Refining a minibinder against the repressor AseR

A glutamine stands among the leucines, isoleucine and phenylalanine of one helix of AseR, a polar side chain on a largely oily surface. AseR is a helix-turn-helix transcriptional repressor from Bacillota, and the binder was a helical protein of 78 residues. Every structure here was computed, and every verdict on binding is a prediction from a modeled interface, not a measurement.

Target sequence: MREKKQQDMVEICKALGDLNRLKIMQYLIDGEACACDILPDLDITQPTLSHHMKILSRAGLIDDRKEGKWHFYTINAEVIREFQQFLAQVARSKVGHRKSSRCLGLCCGGAWKAE

Starting binder: MSEMKKKMEKLFKAALEALENYPDDEEIKAAATLMALEYISYAVLGPPAGEYDEEMLNLAEKVAGKKGREFLEKVLNS

Backbone model:
Amino acid sequence: MREKKQQDMVEICKALGDLNRLKIMQYLIDGEACACDILPDLDITQPTLSHHMKILSRAGLIDDRKEGKWHFYTINAEVIREFQQFLAQVARSKVGHRKSSRCLGLCCGGAWKAE
Amino acid sequence: MSEMKKKMEKLFKAALEALENYPDDEEIKAAATLMALEYISYAVLGPPAGEYDEEMLNLAEKVAGKKGREFLEKVLNS
Repeated sequence: MREKKQQDMVEICKALGDLNRLKIMQYLIDGEACACDILPDLDITQPTLSHHMKILSRAGLIDDRKEGKWHFYTINAEVIREFQQFLAQVARSKVGHRKSSRCLGLCCGGAWKAE
Repeated sequence: MSEMKKKMEKLFKAALEALENYPDDEEIKAAATLMALEYISYAVLGPPAGEYDEEMLNLAEKVAGKKGREFLEKVLNS
């Protein structure tokens, strides 16, 4: 269960770790938009934009609403909220306080009061 | 409110610059992704509750390592 949520977080982080995909997200903050509205601001090709939209949609970060031949994209606020809640749990967790087997020897040595 | 908006805009701008300038540094990229998410979360969900800077710094260290935490700290203090 924890491993599955961490994998979902990894997919979201990968989707947001790209300059063009962040610019797309920034554009969508103001509301629903289609690819023709977004493309001029990115200096990329239509196929490249379509690729980015698929990545964002696959991660759950945006929704794709089809109306006729047009695709309208919006940010999925629930996914943003769930991810933010997950990060809050990570921030409160004691995971970083537990020493690894490699670290136990060094951290105990760090208590040598050499400092 | 206006101070928080400026902070979030600064975080997003720094995130974009980091991805452009350090595309191969995984710790910096992780910190940039976190900073960008904070901006997006602020814009979509509204301002976070409480004192957020220390929680963000702790999270950055856990997700992006000490280099990522230090990068975020410089942006927050700039």

The binder's first helix lay against target Leu19 and Leu22, its second ran across target Met25, Ile29 and Ile80 to Leu87, and its third reached target Val90 and Ala91. The glutamine, target Gln84, made a hydrogen bond with binder Glu38. Each variant carried replacements in the incumbent, the best binder so far, and was compared with it.

Glutamine in place of Leu16, phenylalanine in place of both Leu34 and Ser41, and methionine in place of Leu45 yielded a far looser predicted binder. The original residues had touched target Leu19, Leu22, Ile80, Arg81, Gln84 and Leu87. The variant could not be placed reliably on the target, so no single cause could be traced.

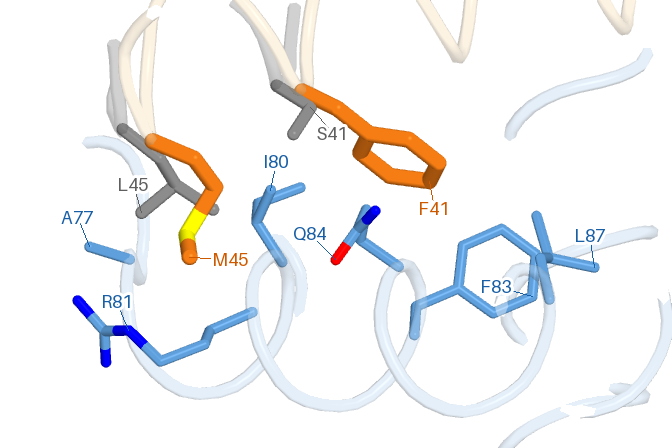
Binder Phe41 and Met45 near target Ile80, Arg81 and Gln84, with old side chains gray, new ones orange and target residues blue. Throughout, dashed lines are the polar contacts of just the one model drawn; the text follows the consensus of the predictions, so the two can differ.

With isoleucine in place of Phe12, valine in place of Leu37, methionine in place of Leu45 and aspartate in place of Glu55, predicted binding was worse. The first three lost target Leu22, Leu16 and Ile80, respectively. Binder Asp55 gained a salt bridge to target Arg92, apparently too little to repay the lost nonpolar packing.

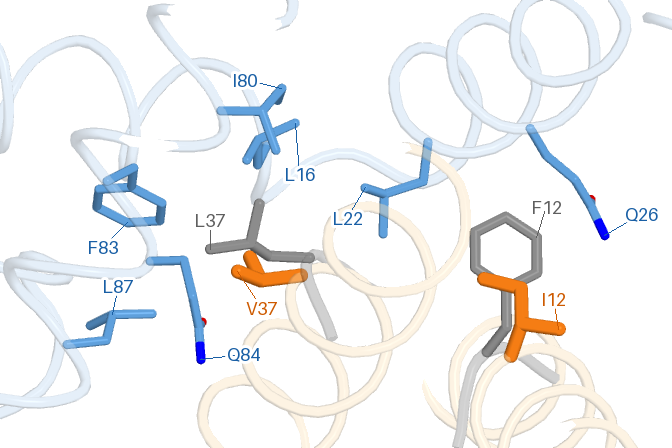
Binder Val37 and Ile12 with target Leu16, Leu22, Gln26 and Phe83.

Given tyrosine in place of Leu19, proline in place of Lys29, lysine in place of Leu45 and phenylalanine in place of Leu59, computed affinity sank far below the incumbent's. No dependable complex emerged. Proline may have distorted the second helix, and lysine brought positive charge toward target Arg81.

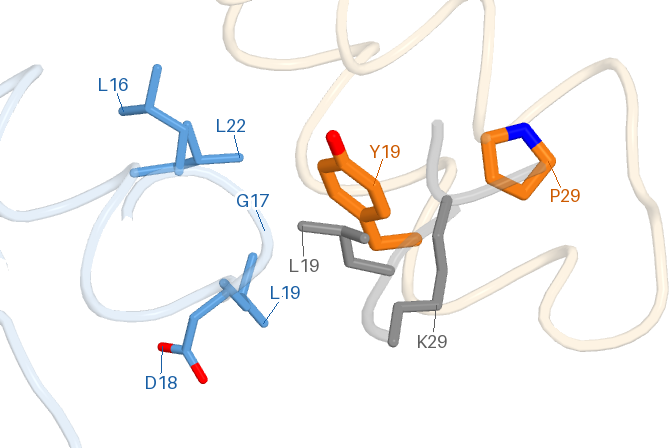
Binder Tyr19 and Pro29 with target Asp18, Leu19 and Leu22.

For aspartate in place of Tyr22 and tyrosine in place of Ile28, the modeled interface was much poorer, with no trustworthy binding position. Neither original residue had consistently touched the target, so contacts did not explain this. Both may have supported the binder's own fold.

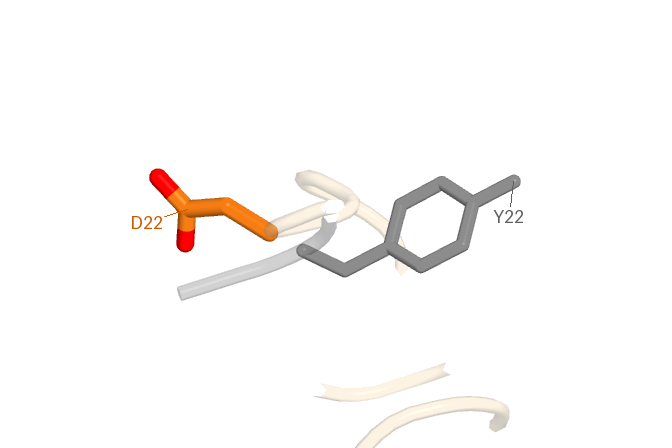
Aspartate in place of binder Tyr22, with no target residue close enough to draw.

Tryptophan in place of Leu34 and phenylalanine in place of Lys62 gave a much weaker predicted binder. The lysine had hydrogen-bonded to the backbone of target Val90, Ala91 and Ser93, which a phenyl ring cannot do. Tryptophan still met target Leu87, but binder Leu59 lost that contact, and binder Glu38 lost its bond to target Gln84.

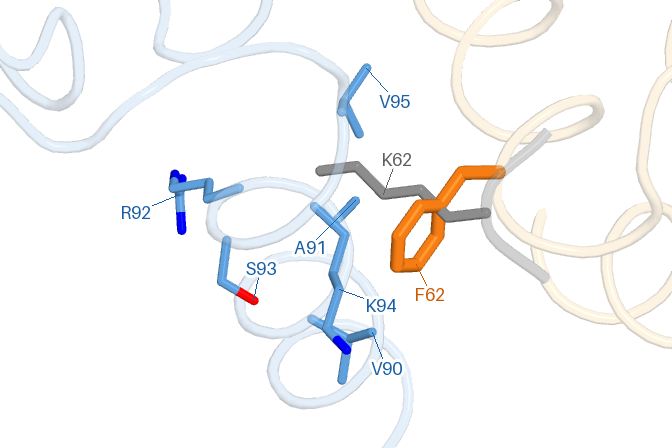
Phenylalanine in place of binder Lys62, near target Val90, Ser93 and Val95.

Under isoleucine in place of Leu37 and glutamate in place of Lys62, computed binding was worse. Isoleucine kept target Leu16 and Phe83 but lost Leu87. Glutamate only grazed the chain beyond target Ser93. Backbone carbonyls at a helix end suit a positive hydrogen-bond donor, so reversing the charge was a plausible cost.

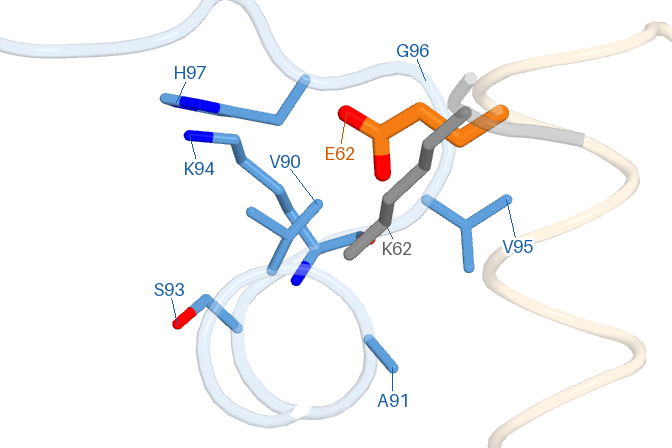
Glutamate in place of binder Lys62, near target Lys94, Val95 and His97.

With valine in place of Ile40 and glutamine in place of Leu45, expected affinity dropped steeply. Valine kept target Met25 and added Ile80, while glutamine traded packing on target Ile80 for a hydrogen bond to target Gln84. Binder Val44 also lost target Ile75. This patch seemed to need nonpolar bulk more than another polar bond.

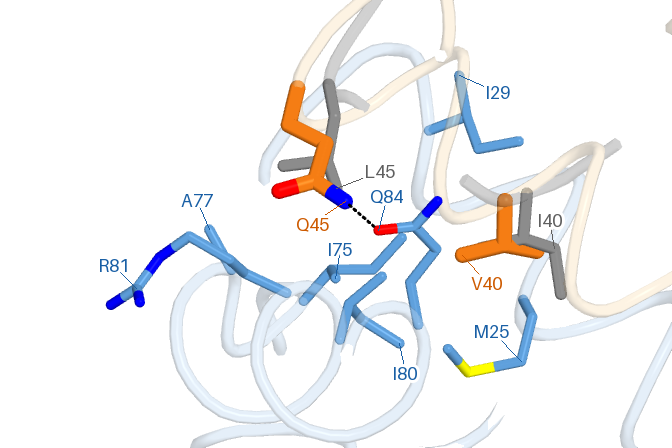
Binder Val40 and Gln45 with target Met25, Ile80, Arg81 and Gln84.

For tyrosine in place of Leu37, aspartate in place of Glu38, tryptophan in place of Tyr39 and alanine in place of Leu45, the modeled interface was poorer. Both new rings widened their contacts, and tyrosine bonded to the backbone of target Ile80 and Gln84. However, the shorter aspartate lost target Gln84, and alanine lost target Ile80. Extra contacts did not guarantee a better fit.

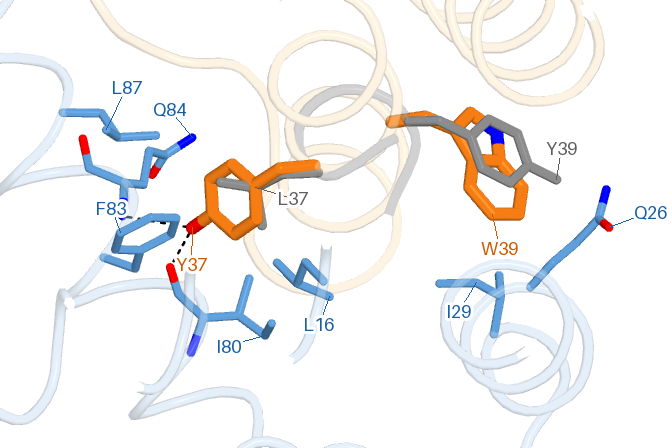
Binder Tyr37 and Trp39 with target Gln26, Ile29, Phe83 and Gln84.

Glutamine in place of Glu38 and serine in place of Tyr52 yielded a tighter predicted binder, which became the incumbent. Glutamine only brushed target Gln84, where glutamate had made a hydrogen bond, and loop position 52 had no regular contact before or after. Contacts did not explain the gain, though a neutral amide may be cheaper to bury than a charge.

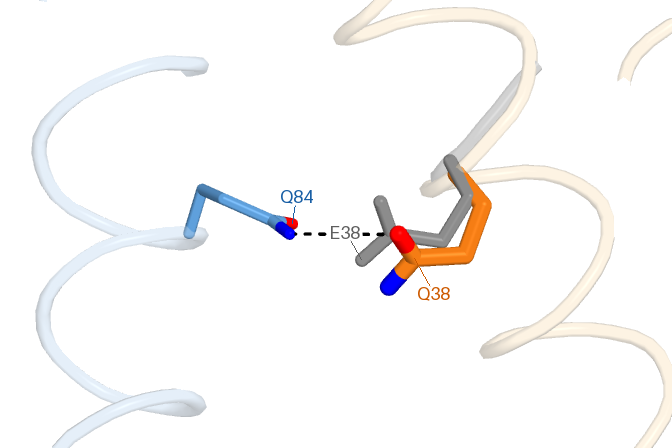
Glutamine in place of binder Glu38, beside target Gln84.

Under aspartate in place of Glu20 and valine in place of Leu59, predicted binding was essentially unaffected, and the incumbent stayed. Aspartate settled against target Leu19. Valine lost target Val90 but kept Leu87 and Ala91, suggesting that a smaller nonpolar residue could serve there.

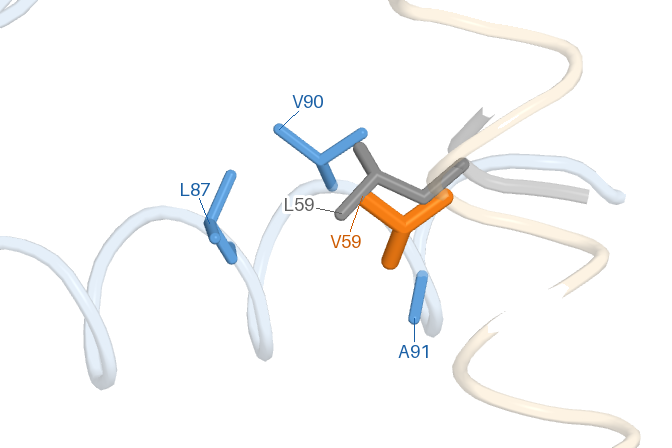
Valine in place of binder Leu59, with target Leu87, Val90 and Ala91.

With threonine in place of Ile40 and aspartate in place of Glu55, computed affinity fell far below the incumbent's. Position 55 only skimmed target Ala91 either way. Threonine kept target Ile80 but lost Met25, making a smaller, more polar side chain in this oily spot the likelier cause.

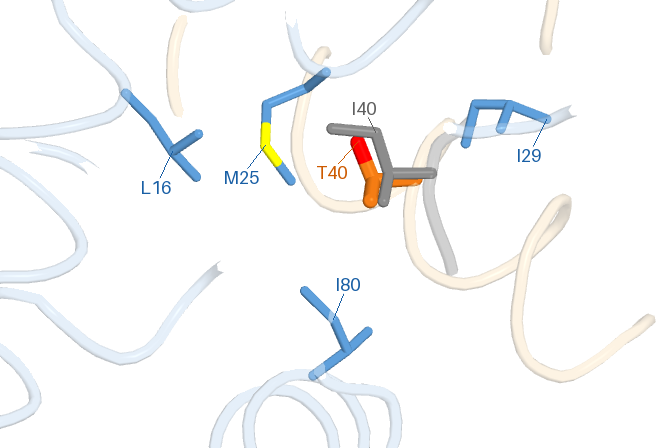
Threonine in place of binder Ile40, with target Met25 and Ile80.

For glutamine in place of Leu16 and arginine in place of Leu34, the modeled interface was far poorer, and no reliable arrangement was found. The two leucines had covered target Leu19, Leu22 and Leu87, surfaces that would offer little to an amide or a charge.

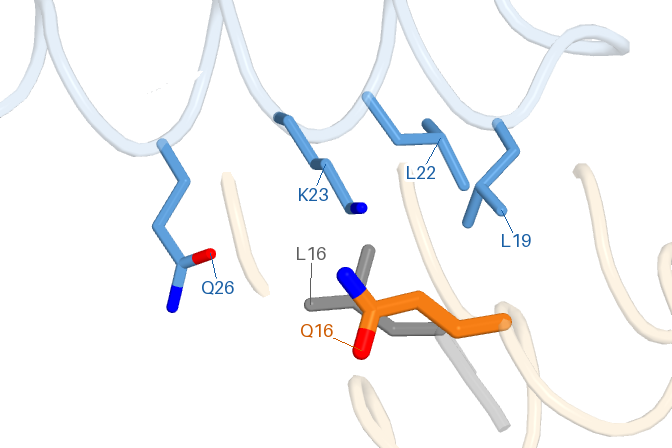
Glutamine in place of binder Leu16, near target Leu19 and Leu22.

Aspartate in place of Glu55 and glutamate in place of Leu59 gave a looser predicted binder. Aspartate made no lasting contact. Glutamate kept only target Ala91, losing Leu87 and Val90, and binder Lys62 lost its bond to target Val90. This nonpolar patch apparently tolerated charge less well than shrinkage.

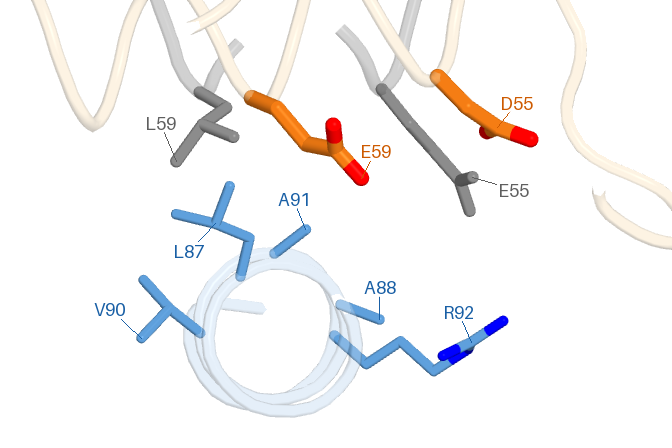
Binder Glu59 and Asp55 with target Leu87, Val90 and Ala91.

Under tyrosine in place of Phe12, methionine in place of Leu16, phenylalanine in place of Leu19 and arginine in place of Glu51, computed binding was worse. Methionine added target Lys23 and arginine bonded to target Gln84, but tyrosine lost target Leu22 and phenylalanine lost target Asp18. Binder Leu37 and Ile40 also let go of target Leu87 and Ile80, so the cost may have been spread out.

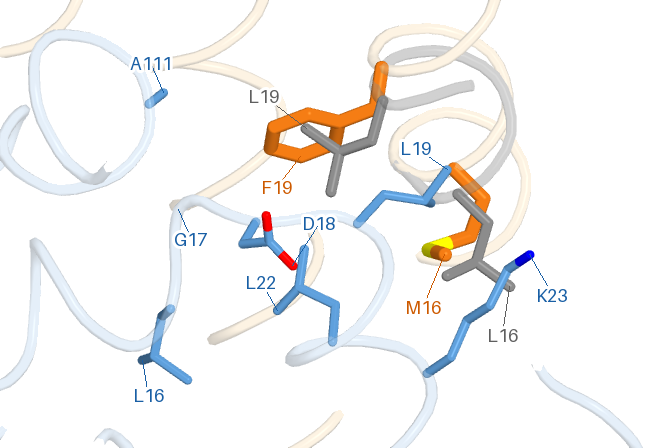
Binder Phe19 and Met16 with target Gly17, Leu19, Leu22 and Lys23.

With isoleucine in place of Leu37, alanine in place of Ser41, phenylalanine in place of Leu45 and leucine in place of Glu51, predicted affinity rose, and this variant became the incumbent. Isoleucine exchanged target Leu87 for Ile80, and alanine rested on target Gln84 where serine had hydrogen-bonded. Phenylalanine added target Ala77 to Ile80 and Arg81, while leucine reached target Ala88 from the loop. Broader nonpolar coverage of this helix probably helped, although no replacement could be credited alone.

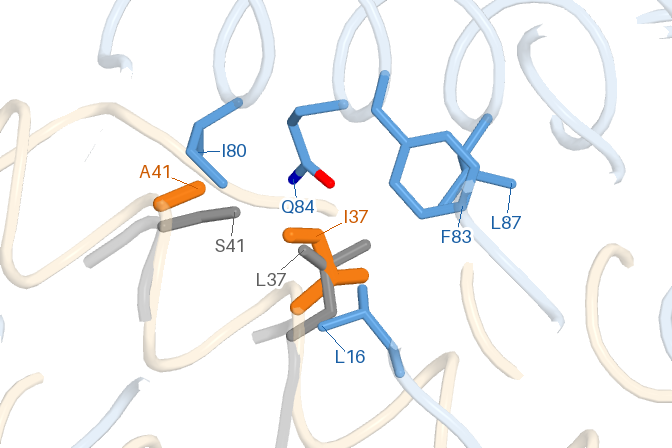
Binder Ile37 and Ala41 with target Ile80, Phe83 and Gln84.

For isoleucine in place of Leu19, lysine in place of Ala30, valine in place of Leu51 and aspartate in place of Glu55, the modeled interface was much poorer, with no convincing placement. Binder Ala30 had sat against target Cys107, perhaps leaving no room for lysine. The other replacements put at risk packing on target Leu22 and Ala88 and a salt bridge to target Arg92.

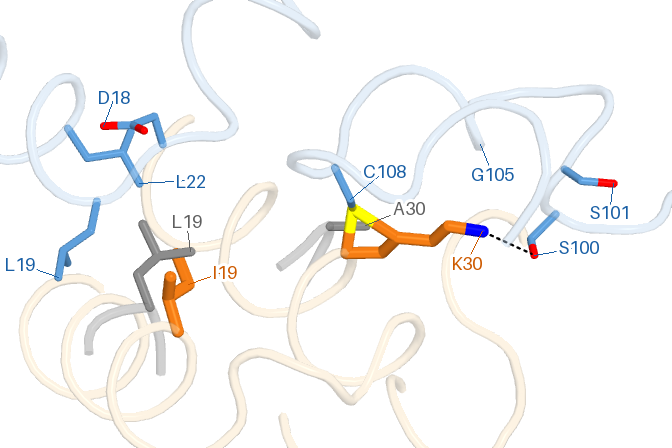
Binder Ile19 and Lys30 with target Leu19, Leu22 and Cys108.

Tryptophan in place of Lys62 and leucine in place of Ala64 yielded a weaker predicted binder. Tryptophan lay against target Lys94 and Arg98, giving up the backbone bonds to target Val90 and Ser93, while leucine hardly reached target Ala111. Losing those bonds again seemed costly.

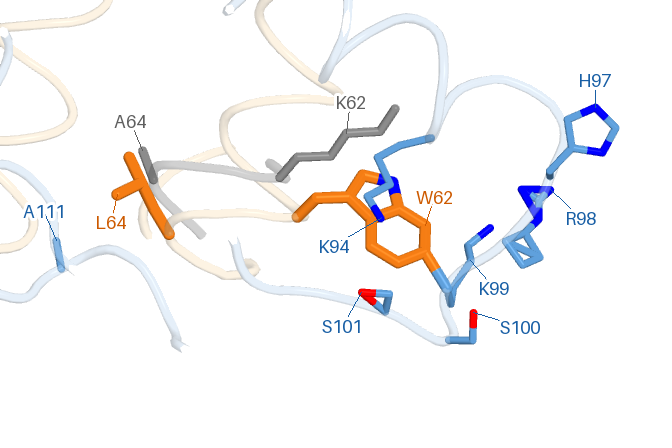
Binder Trp62 and Leu64 with target Lys94, Arg98 and Ala111.

Under phenylalanine in place of Leu19 and methionine in place of Ile37, predicted binding was about level, and the incumbent stayed. Phenylalanine kept target Gly17, Leu19 and Leu22 but lost Asp18. Methionine added target Gln84 and Leu87. Either both positions tolerated these nonpolar shapes or their effects canceled.

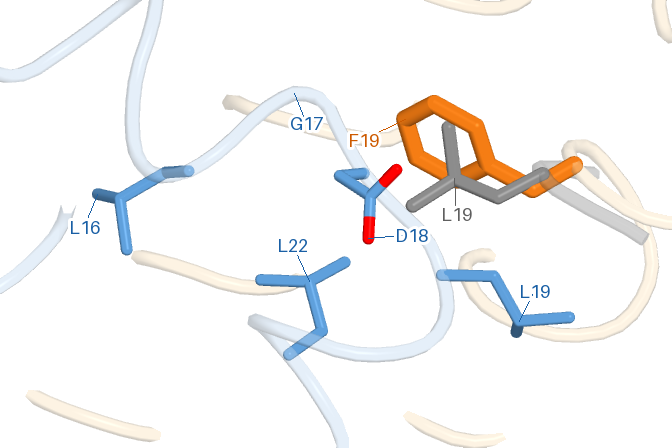
Phenylalanine in place of binder Leu19, with target Gly17, Leu19 and Leu22.

The best design therefore carried Ile37, Gln38, Ala41, Phe45, Leu51 and Ser52. It was predicted to bind far better than the starting binder, through a confidently modeled interface.

Final binder: MSEMKKKMEKLFKAALEALENYPDDEEIKAAATLMAIQYIAYAVFGPPAGLSDEEMLNLAEKVAGKKGREFLEKVLNS

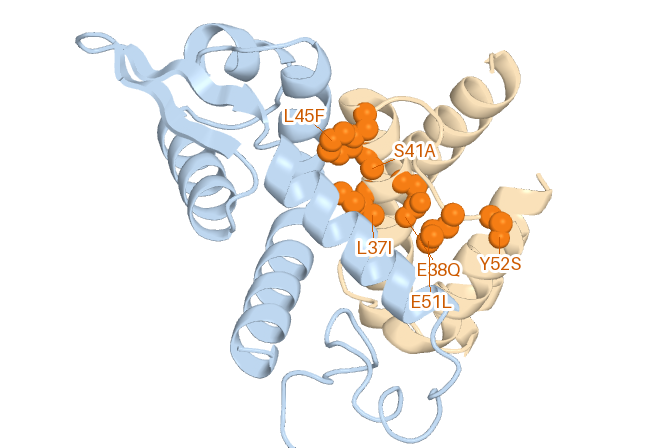
The final complex, with the target pale blue, the binder pale orange and the replaced side chains as orange spheres.

The predictions favored a broad nonpolar face, though every variant combined replacements, so preferences at single positions remain inferences. Binder Phe12, Leu16 and Leu19 covered the patch around target Leu22. Along the second helix, isoleucine or methionine suited position 37, isoleucine suited 40, and phenylalanine at 45 joined Val44 over target Ala77 to Arg81. Around target Gln84 and Ala88, the favored set was uncharged: binder Gln38, Ala41 and Leu51. Position 59 suited leucine or valine against target Leu87 and Ala91, while binder Glu55 paired with target Arg92 and binder Lys62 bonded to the target backbone.

The predictions disfavored variants that shrank binder Ile40, replaced binder Lys62 or Phe12, or put polar side chains at binder positions 16, 34, 45 or 59. They also cautioned against proline within a helix and drastic changes to residues that may hold the fold together.